# Mutating an antibody Fv against ribosomal silencing factor RsfS

The target is ribosomal silencing factor RsfS from Catonella, possibly a single domain of the protein. The binder is an antibody Fv. All structures and binding effects described here are computed from models, and none is measured.

Target sequence: MDNILDAVRITCKALDEHLANDIKVIDIGHLTTISEYFVIADAKNDNQMKALQEAVEESLGKAGINPERIEGNRSEHWILMDFGEFVVHIFSREDREFYNIERIWSDGKMLDVDMLIK

Starting design: VH: EVQLLESGGGVVQPGGSLRLSCAASGFTIRTSRMNWVRQAPGRGLEWVSAISGYFGRTYYADSVKGRFTISRDNSKNTLYLQMNSLRAEDTAVYYCAKMTRHIAYLIGAYSFEYWGQGTLVTVSS VL: DIVMTQSPLSLPVTPGEPASISCRSSQSLLLVKGLNLLDWYLQKPGQSPQLLIYLASDRFSGVPDRFSGSGSGTDFTLKISRVEAEDVGVYYCMQSRQRPFTFGQGTRLEIK

Co-folded model of the target and the binder:
């Protein structure tokens, strides 16, 4: 187990504590060089979407990890937080269904999020 | 403005050692995918080594594994390449290069966006 | 390792004429949804390499629109619609689909 997965656990715990919907983690490190993990969740509204972003930033920030950048910051539909070795996607429910990023990455290994959170 | 400045090249005997440095400015090396790429005189480009961002995972071309070590000093914002057991075929200009993620369609890929000027390493008797 | 093969290796061109460079990979560079991890770089005389095209067809910022990339899977092409004197140099394709990252041999573009 490496430090990347520990950062993913912190992320998942922050999302769960702020009631993010349907948190998924996809291990893609064996498929590609672009990242090791994708973390995916949806928010019920724009206020929760911003709260989820801030919670992830704060929790990882306490561990000394800050995003390289954040995309989609005011779009109400989608936020991407780029940590390099893992990426966090926060969607609206509608955009999550539309983009279906899980199906695009169906060859990745789905992790058991309940086990990551405990 | 992103800048990369290599130093530490020179002439060294076979079997010798040399340490290359790459001073980075305009970005934080700790969060960046940093690489060494070399070019033998009159030849093409060859990727040598990489170090990942926060977690510092290292990667090496087979031709240099066990002889070269990539490392960084985050407080000095500087990348290093320790080269041991040097061979004539290691003679090259060594470039420090930063990969940058280019986001497309919710997905991103890394490309060598920034390159230093290079430092020449000559391994000869 | 993924072997990258360029042709031609030498490309003399009359100014104002088009140029085309082929790059073939020994394995597919396709990641997902038609995204190909293929870059093109130019190394002008006496300079470091510079990024021209990423993801097979996307022009890097500041690259003139006379440069275009195309292709998918294992076959890729860089085209220059109208060669200018400043385009002289060695062109490399590079794959980032898997480590080790590998470059083509280079295509030397010269004005004749």

The site spans the loop from Leu31 to Glu36, a polar patch around Asp82 and Glu85, and hydrophobic surfaces near Ile4 and around Trp78, Tyr99 and Trp105. Binder residues carry the prefix H: (heavy) or L: (light), and unprefixed residues belong to the target. Numbering is sequential along each chain. Each mutant is built on and compared with the running best, initially the starting design.

## H:S52Y + H:R101Y + H:I107E + L:K33F

H:Arg101 in CDR-H3 forms a salt bridge with Asp82 and hydrogen-bonds to Ser35 and the backbones of Ile34 and Gly84. H:Ser52 bonds to Glu85, H:Ile107 rests on Trp105, and L:Lys33 grazes Ile104.

These mutations severely compromise predicted affinity. H:Tyr101 merely lies against Arg69, H:Tyr52 moves to Gly84, and H:Glu107 leaves Trp105, while L:Phe33 meets Ile104. Losing the arginine's polar network probably contributes, as may placing a charge near a hydrophobic surface.

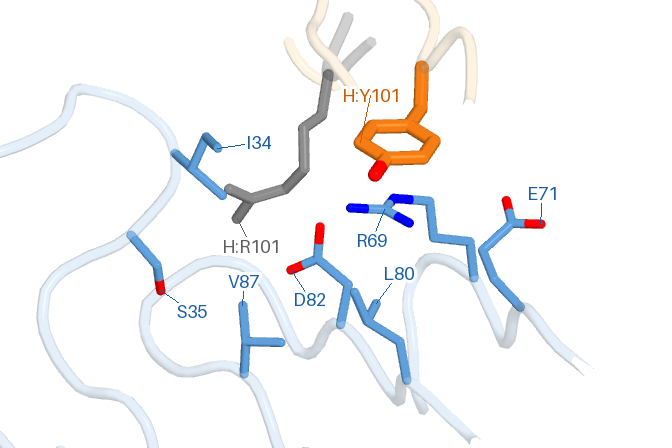
H:R101Y is shown near Ile34, Ser35, Arg69 and Asp82, with the old side chain gray, the new one orange and target residues blue. The close-ups each come from a single predicted structure, whose polar contacts are dashed; some don't hold up in repeat predictions, and the text doesn't count them.

## H:R30Y + H:R101N + H:Y110L + L:F101K

Besides H:Arg101, this mutant replaces H:Tyr110, which lies on Ile34, L:Phe101, which lies on Thr33, and H:Arg30, which brushes Gly64.

The variant shows greatly reduced binding in the model. No reliable pose emerges, so the new contacts are unknown. A short, neutral asparagine is unlikely to replace the arginine's reach and charge.

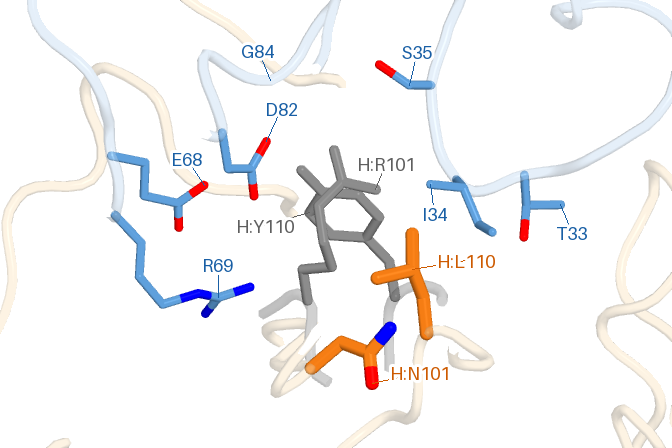
H:R101N and H:Y110L are shown with Ile34, Ser35, Glu68 and Asp82.

## H:Y59F + H:L106D + L:V32P + L:R99K

H:Leu106 nestles against Trp78 and Tyr99, and its backbone bonds to His89. L:Val32 covers Ile104 and Trp105, L:Arg99 leans on Thr33, and H:Tyr59 skims Glu36.

Predicted binding under these mutations is badly impaired. The complex cannot be placed with confidence, but burying an aspartate among aromatic rings is a plausible cost.

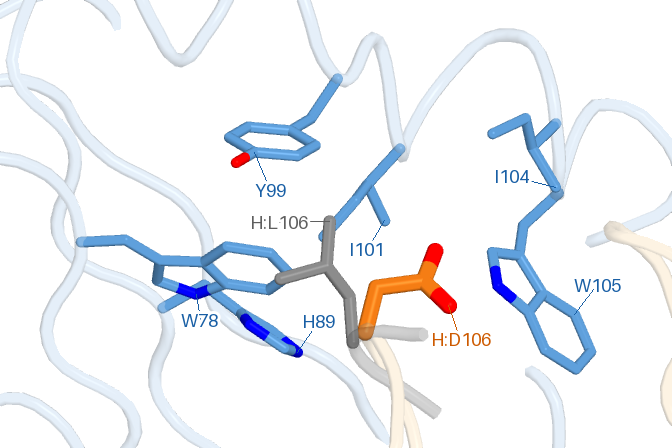
H:L106D is shown with Trp78, His89 and Tyr99.

## H:Y54K + H:L106T + L:R97F + L:R99T

H:Tyr54 in CDR-H2 lies along Ile65 and bonds to the Asn66 backbone, and L:Arg97 bonds to the Leu31 backbone. H:Leu106 and L:Arg99 again start on the aromatic patch and Thr33, respectively.

For this mutant, the model expects binding to fall steeply. H:Thr106 keeps Trp78 but loses Tyr99 and His89. H:Lys54 bonds to the Gly64 backbone instead, and both light-chain replacements largely disengage. Reduced hydrophobic contact is a likely cause.

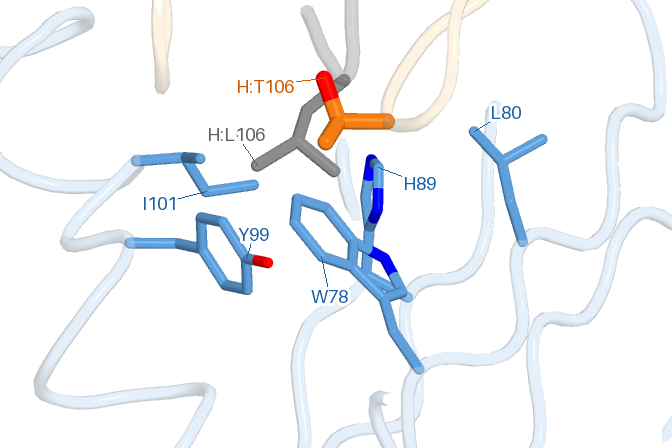
H:L106T is shown beside Trp78, His89 and Tyr99.

## H:L106Y + H:G108T

Both positions lie in CDR-H3, where H:Leu106 occupies the aromatic patch and H:Gly108 sits just within reach of Ile34.

The pair leaves the predicted hold on the target much looser. H:Tyr106 retains Trp78 and Tyr99 and adds Ile101, while H:Thr108 makes only glancing contact. However, the His89 bond and the H:Arg101 bond to Ile34 disappear, suggesting that added bulk displaces the loop.

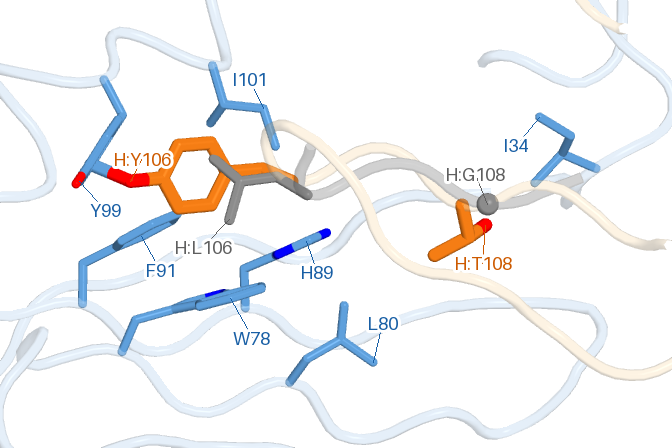
H:L106Y and H:G108T are shown with Ile34, Trp78, His89 and Tyr99.

## H:R30K + H:G53M + H:F55V + L:L37D

H:Phe55 sits among Asn3, Ile4, Ala7, Ile65 and Glu85. H:Arg30, H:Gly53 and L:Leu37 lightly touch Gly64, Glu85 and Thr32, respectively.

The mutations compromise predicted affinity. H:Val55 reaches only Asp2 and Asn3, and H:Met53 settles on Gly84 and Glu85 as H:Ser52 loses its grip there. H:Lys30 and L:Asp37 make no stable contact. Valine is probably too small for the space the ring fills.

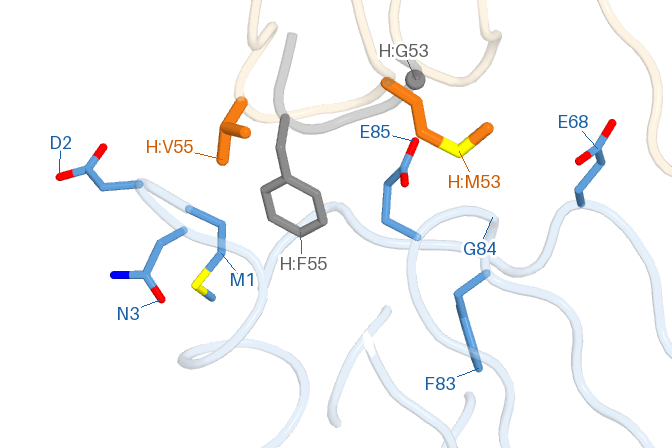
H:F55V and H:G53M are shown with Asp2, Asn3, Gly84 and Glu85.

## H:T31S + H:R57K

H:Arg57 pairs with Glu36 and rests on Ile4, while H:Thr31 grazes Glu68.

The variant shows improved predicted binding and becomes the running best. H:Lys57 keeps the salt bridge but leaves Ile4, H:Ser31 still grazes Glu68, and the H:Phe55 backbone gains a bond to Glu85. The smaller side chains may let CDR-H2 settle, although neither mutation is tested alone.

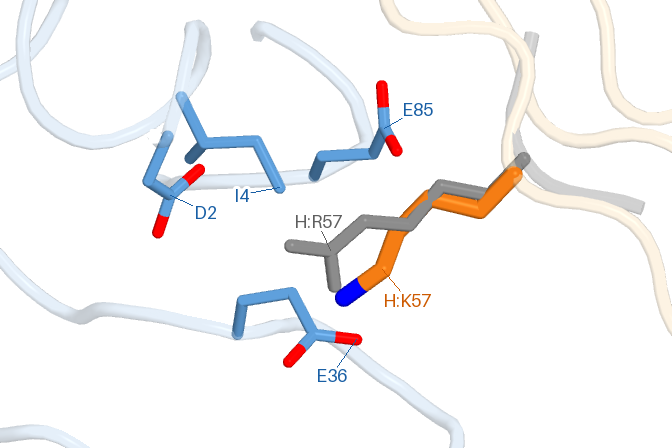
H:R57K is shown with Ile4, Glu36 and Glu85.

## H:R33V + H:I103K

H:Arg33 in CDR-H1 bonds to the backbones of Thr33 and Ile34, and H:Ile103 lies against Leu80.

Modelled binding under this pair is strongly impaired. Neither new residue holds a contact, the pose shifts, and H:Leu106 loses His89 and Phe91. Valine cannot donate side-chain hydrogen bonds, and lysine probably suits the Leu80 surface poorly.

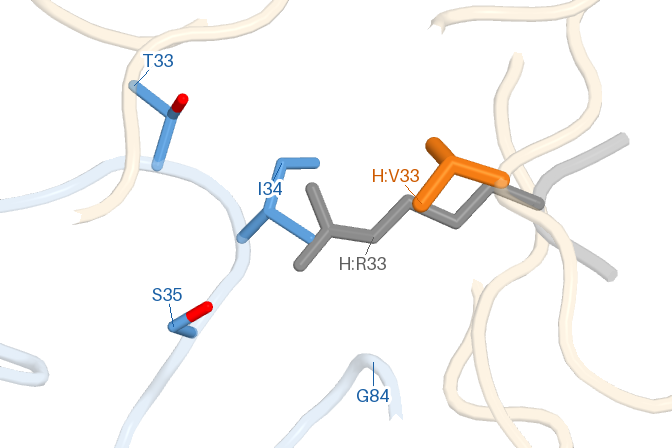
H:R33V is shown with Thr33, Ile34 and Ser35.

## H:Y54L + H:Y110S + L:L31Q + L:S96T

L:Leu31 in CDR-L1 spans Ile34 and Trp105, and H:Tyr54 engages Ile65 and Asn66. The L:Ser96 backbone bonds to Thr33, and H:Tyr110 loosely borders Ile34 and Glu68.

For this combination, the model expects binding to drop sharply. L:Gln31 trades Ile34 for a bond to Thr32, H:Leu54 keeps only Ile65, and H:Ser110 stays peripheral. L:Thr96 retains its bond, but H:Leu106 again loses His89. Weaker nonpolar cover around Ile34 may contribute.

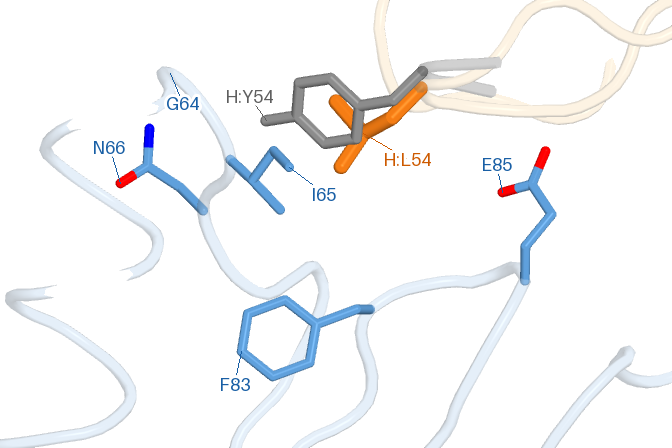
H:Y54L is shown with Ile65 and Asn66.

## H:F55L + H:I107T + L:L31Y + L:L37F

H:Phe55 fills the space between Ile4, Ile65 and Phe86. H:Ile107 and L:Leu31 share Trp105, and L:Leu37 brushes Ile34.

These mutations leave the computed hold far looser. With no dependable pose, the cause is uncertain, though disturbing two hydrophobic surfaces at once could explain it.

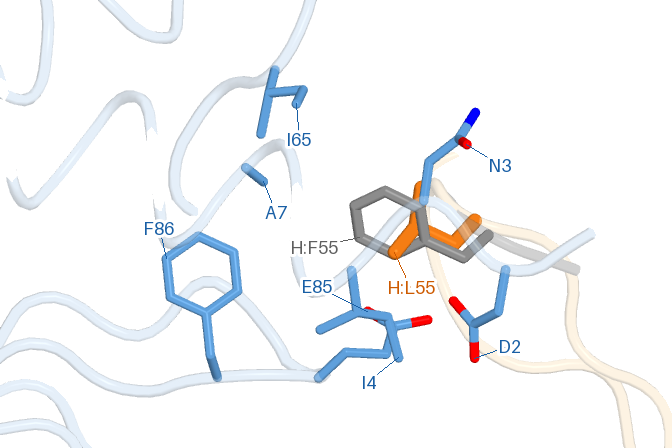
H:F55L is shown with Ile4, Ala7, Ile65 and Phe86.

## H:R33Y + H:Y54F

Both original side chains bond to target backbone, H:Arg33 at Thr33 and Ile34, and H:Tyr54 at Asn66.

The pair compromises predicted affinity. H:Tyr33 finds no lasting partner. H:Phe54 lies on Gly64 and Ile65 and bonds to Glu85 through its backbone, but loses Asn66, and H:Ser52 releases Glu85. As with valine, the missing arginine bonds are a likely cost.

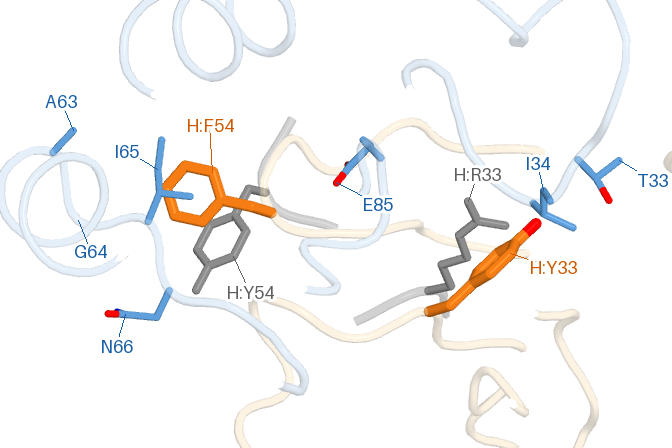
H:Y54F and H:R33Y are shown with Thr33, Ile34, Ile65 and Asn66.

## H:Y59H + H:G108L

H:Tyr59 and H:Gly108 make only marginal contact, with Glu36 and Ile34, respectively.

The variant shows much weaker predicted binding. H:His59 disengages, and H:Leu108 gains contact with Ile34 and Val87, yet the H:Leu106 bond to His89 vanishes. Together with the threonine result, this suggests that the loop needs glycine's small size or flexibility.

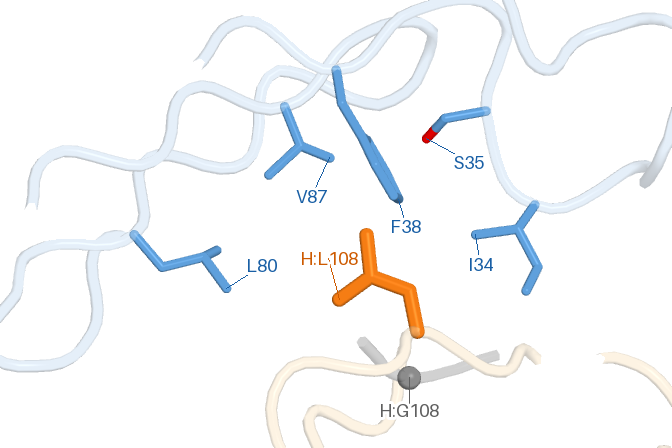
H:G108L is shown with Ile34, Phe38 and Val87.

## H:Y59W + H:R101L + H:L106I + L:L31Y

H:Arg101 anchors at Asp82, H:Leu106 contacts Trp78, Phe91 and Tyr99, L:Leu31 bridges Ile34 and Trp105, and H:Tyr59 skims Glu36.

Expected binding under these mutations is severely impaired. H:Trp59, H:Ile106 and L:Tyr31 keep similar neighbors, although the His89 bond is lost. H:Leu101 lies against Leu80 and Asp82 without the salt bridge or side-chain hydrogen bonds, probably a poor exchange.

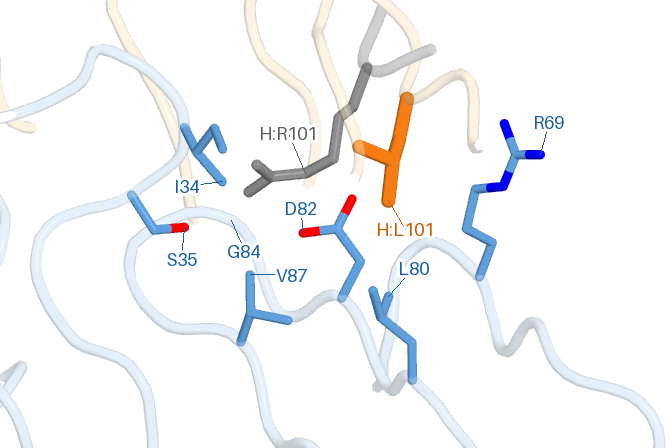
H:R101L is shown with Ser35, Leu80, Asp82 and Gly84.

## H:R30G + H:S52T + H:Y54L + L:L31I

In the running best, H:Arg30, H:Ser52 and H:Tyr54 hydrogen-bond to Gly64, Glu85 and Asn66, respectively. L:Leu31 covers Ile34 and Trp105.

For this mutant, the model expects binding to hold roughly steady, and it is not carried forward. Those hydrogen bonds disappear, but L:Ile31 adds Thr32 and H:Arg33 gains a salt bridge with Glu85. The bonds appear replaceable, and H:Y54L alone is unlikely to explain the earlier drop.

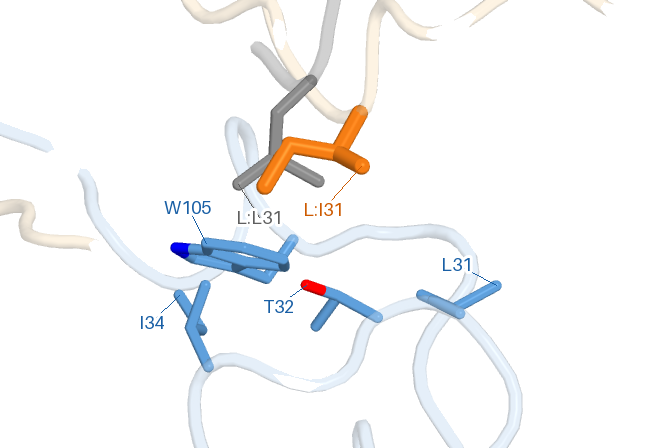
L:L31I is shown with Thr32, Ile34 and Trp105.

## L:R97L + L:R99Y

In CDR-L3, L:Arg97 bonds to the Leu31 backbone and L:Arg99 leans on Thr33.

The pair leaves the predicted hold about as it was, so the running best stands. L:Leu97 forms a backbone-to-backbone bond with Thr33, and L:Tyr99 keeps the Thr33 contact. Neither positive charge seems essential.

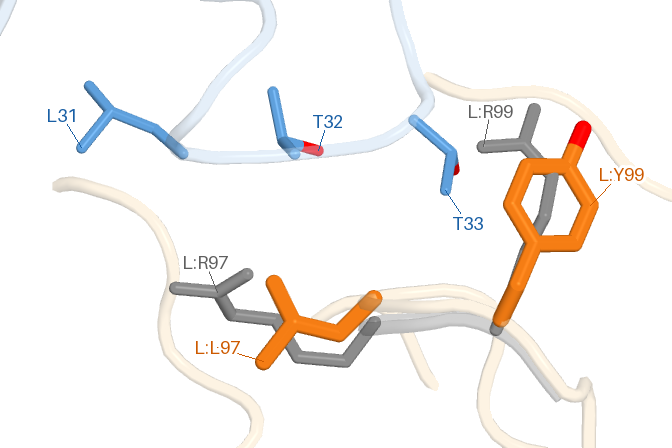
L:R97L and L:R99Y are shown with Leu31, Thr32 and Thr33.

## H:S52T + H:T100V + L:R97L + L:F101Y

H:Ser52 bonds to Glu85, L:Arg97 bonds to the Leu31 backbone, and L:Phe101 rests on Thr33. H:Thr100 has no stable target contact.

The mutations boost predicted affinity and are carried forward. The L:Leu97 backbone bonds to Thr32 and Thr33, L:Tyr101 stays on Thr33, and H:Thr52 rests on Glu85. H:Arg33 pairs with Glu85, and H:Tyr110 bonds to Glu68. These polar contacts may explain the gain, while H:Val100, still out of contact, could act only indirectly. No single mutation can be credited.

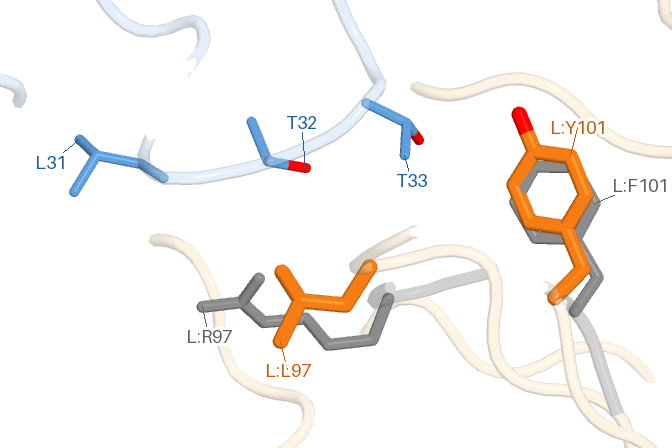
L:R97L and L:F101Y are shown with Leu31, Thr32 and Thr33.

## The best design

The best design carries H:T31S + H:S52T + H:R57K + H:T100V + L:R97L + L:F101Y. It is predicted to bind better than the starting design, with a confidently modelled interface.

Final design: VH: EVQLLESGGGVVQPGGSLRLSCAASGFTIRSSRMNWVRQAPGRGLEWVSAITGYFGKTYYADSVKGRFTISRDNSKNTLYLQMNSLRAEDTAVYYCAKMVRHIAYLIGAYSFEYWGQGTLVTVSS VL: DIVMTQSPLSLPVTPGEPASISCRSSQSLLLVKGLNLLDWYLQKPGQSPQLLIYLASDRFSGVPDRFSGSGSGTDFTLKISRVEAEDVGVYYCMQSLQRPYTFGQGTRLEIK

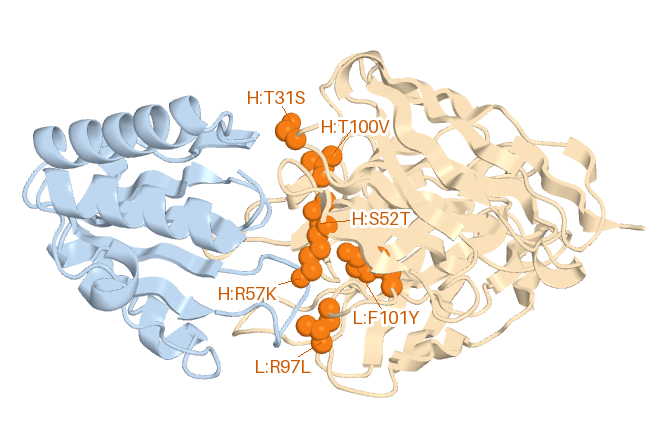
The whole final complex is shown with the target pale blue, the binder pale orange and side chains that differ from the start as orange spheres.

## What the target wants from a binder

The predictions favor long, positively charged hydrogen-bond donors at the polar center: H:Arg101 for Asp82 and Ser35, and H:Arg33 for Glu85 and the Thr33 and Ile34 backbone. Lysine suffices at H:57 for Glu36.

Around that center, they favor well-fitted hydrophobic side chains: H:Phe55 near Ile4 and Ile65, H:Ile103 on Leu80, H:Leu106 against Trp78 and Tyr99, and H:Ile107 and L:Val32 on Trp105, joined by leucine or isoleucine at L:31. H:30, H:52, H:54, L:97 and L:99 tolerate some variation.

Because every mutant combines changes, these preferences are inferences. The predictions argue against replacing either central arginine, putting polar or charged groups on the hydrophobic patches, shrinking H:Phe55, or enlarging H:Gly108. They also favor preserving the H:106 backbone bond to His89, whose loss repeatedly accompanies large falls in predicted binding.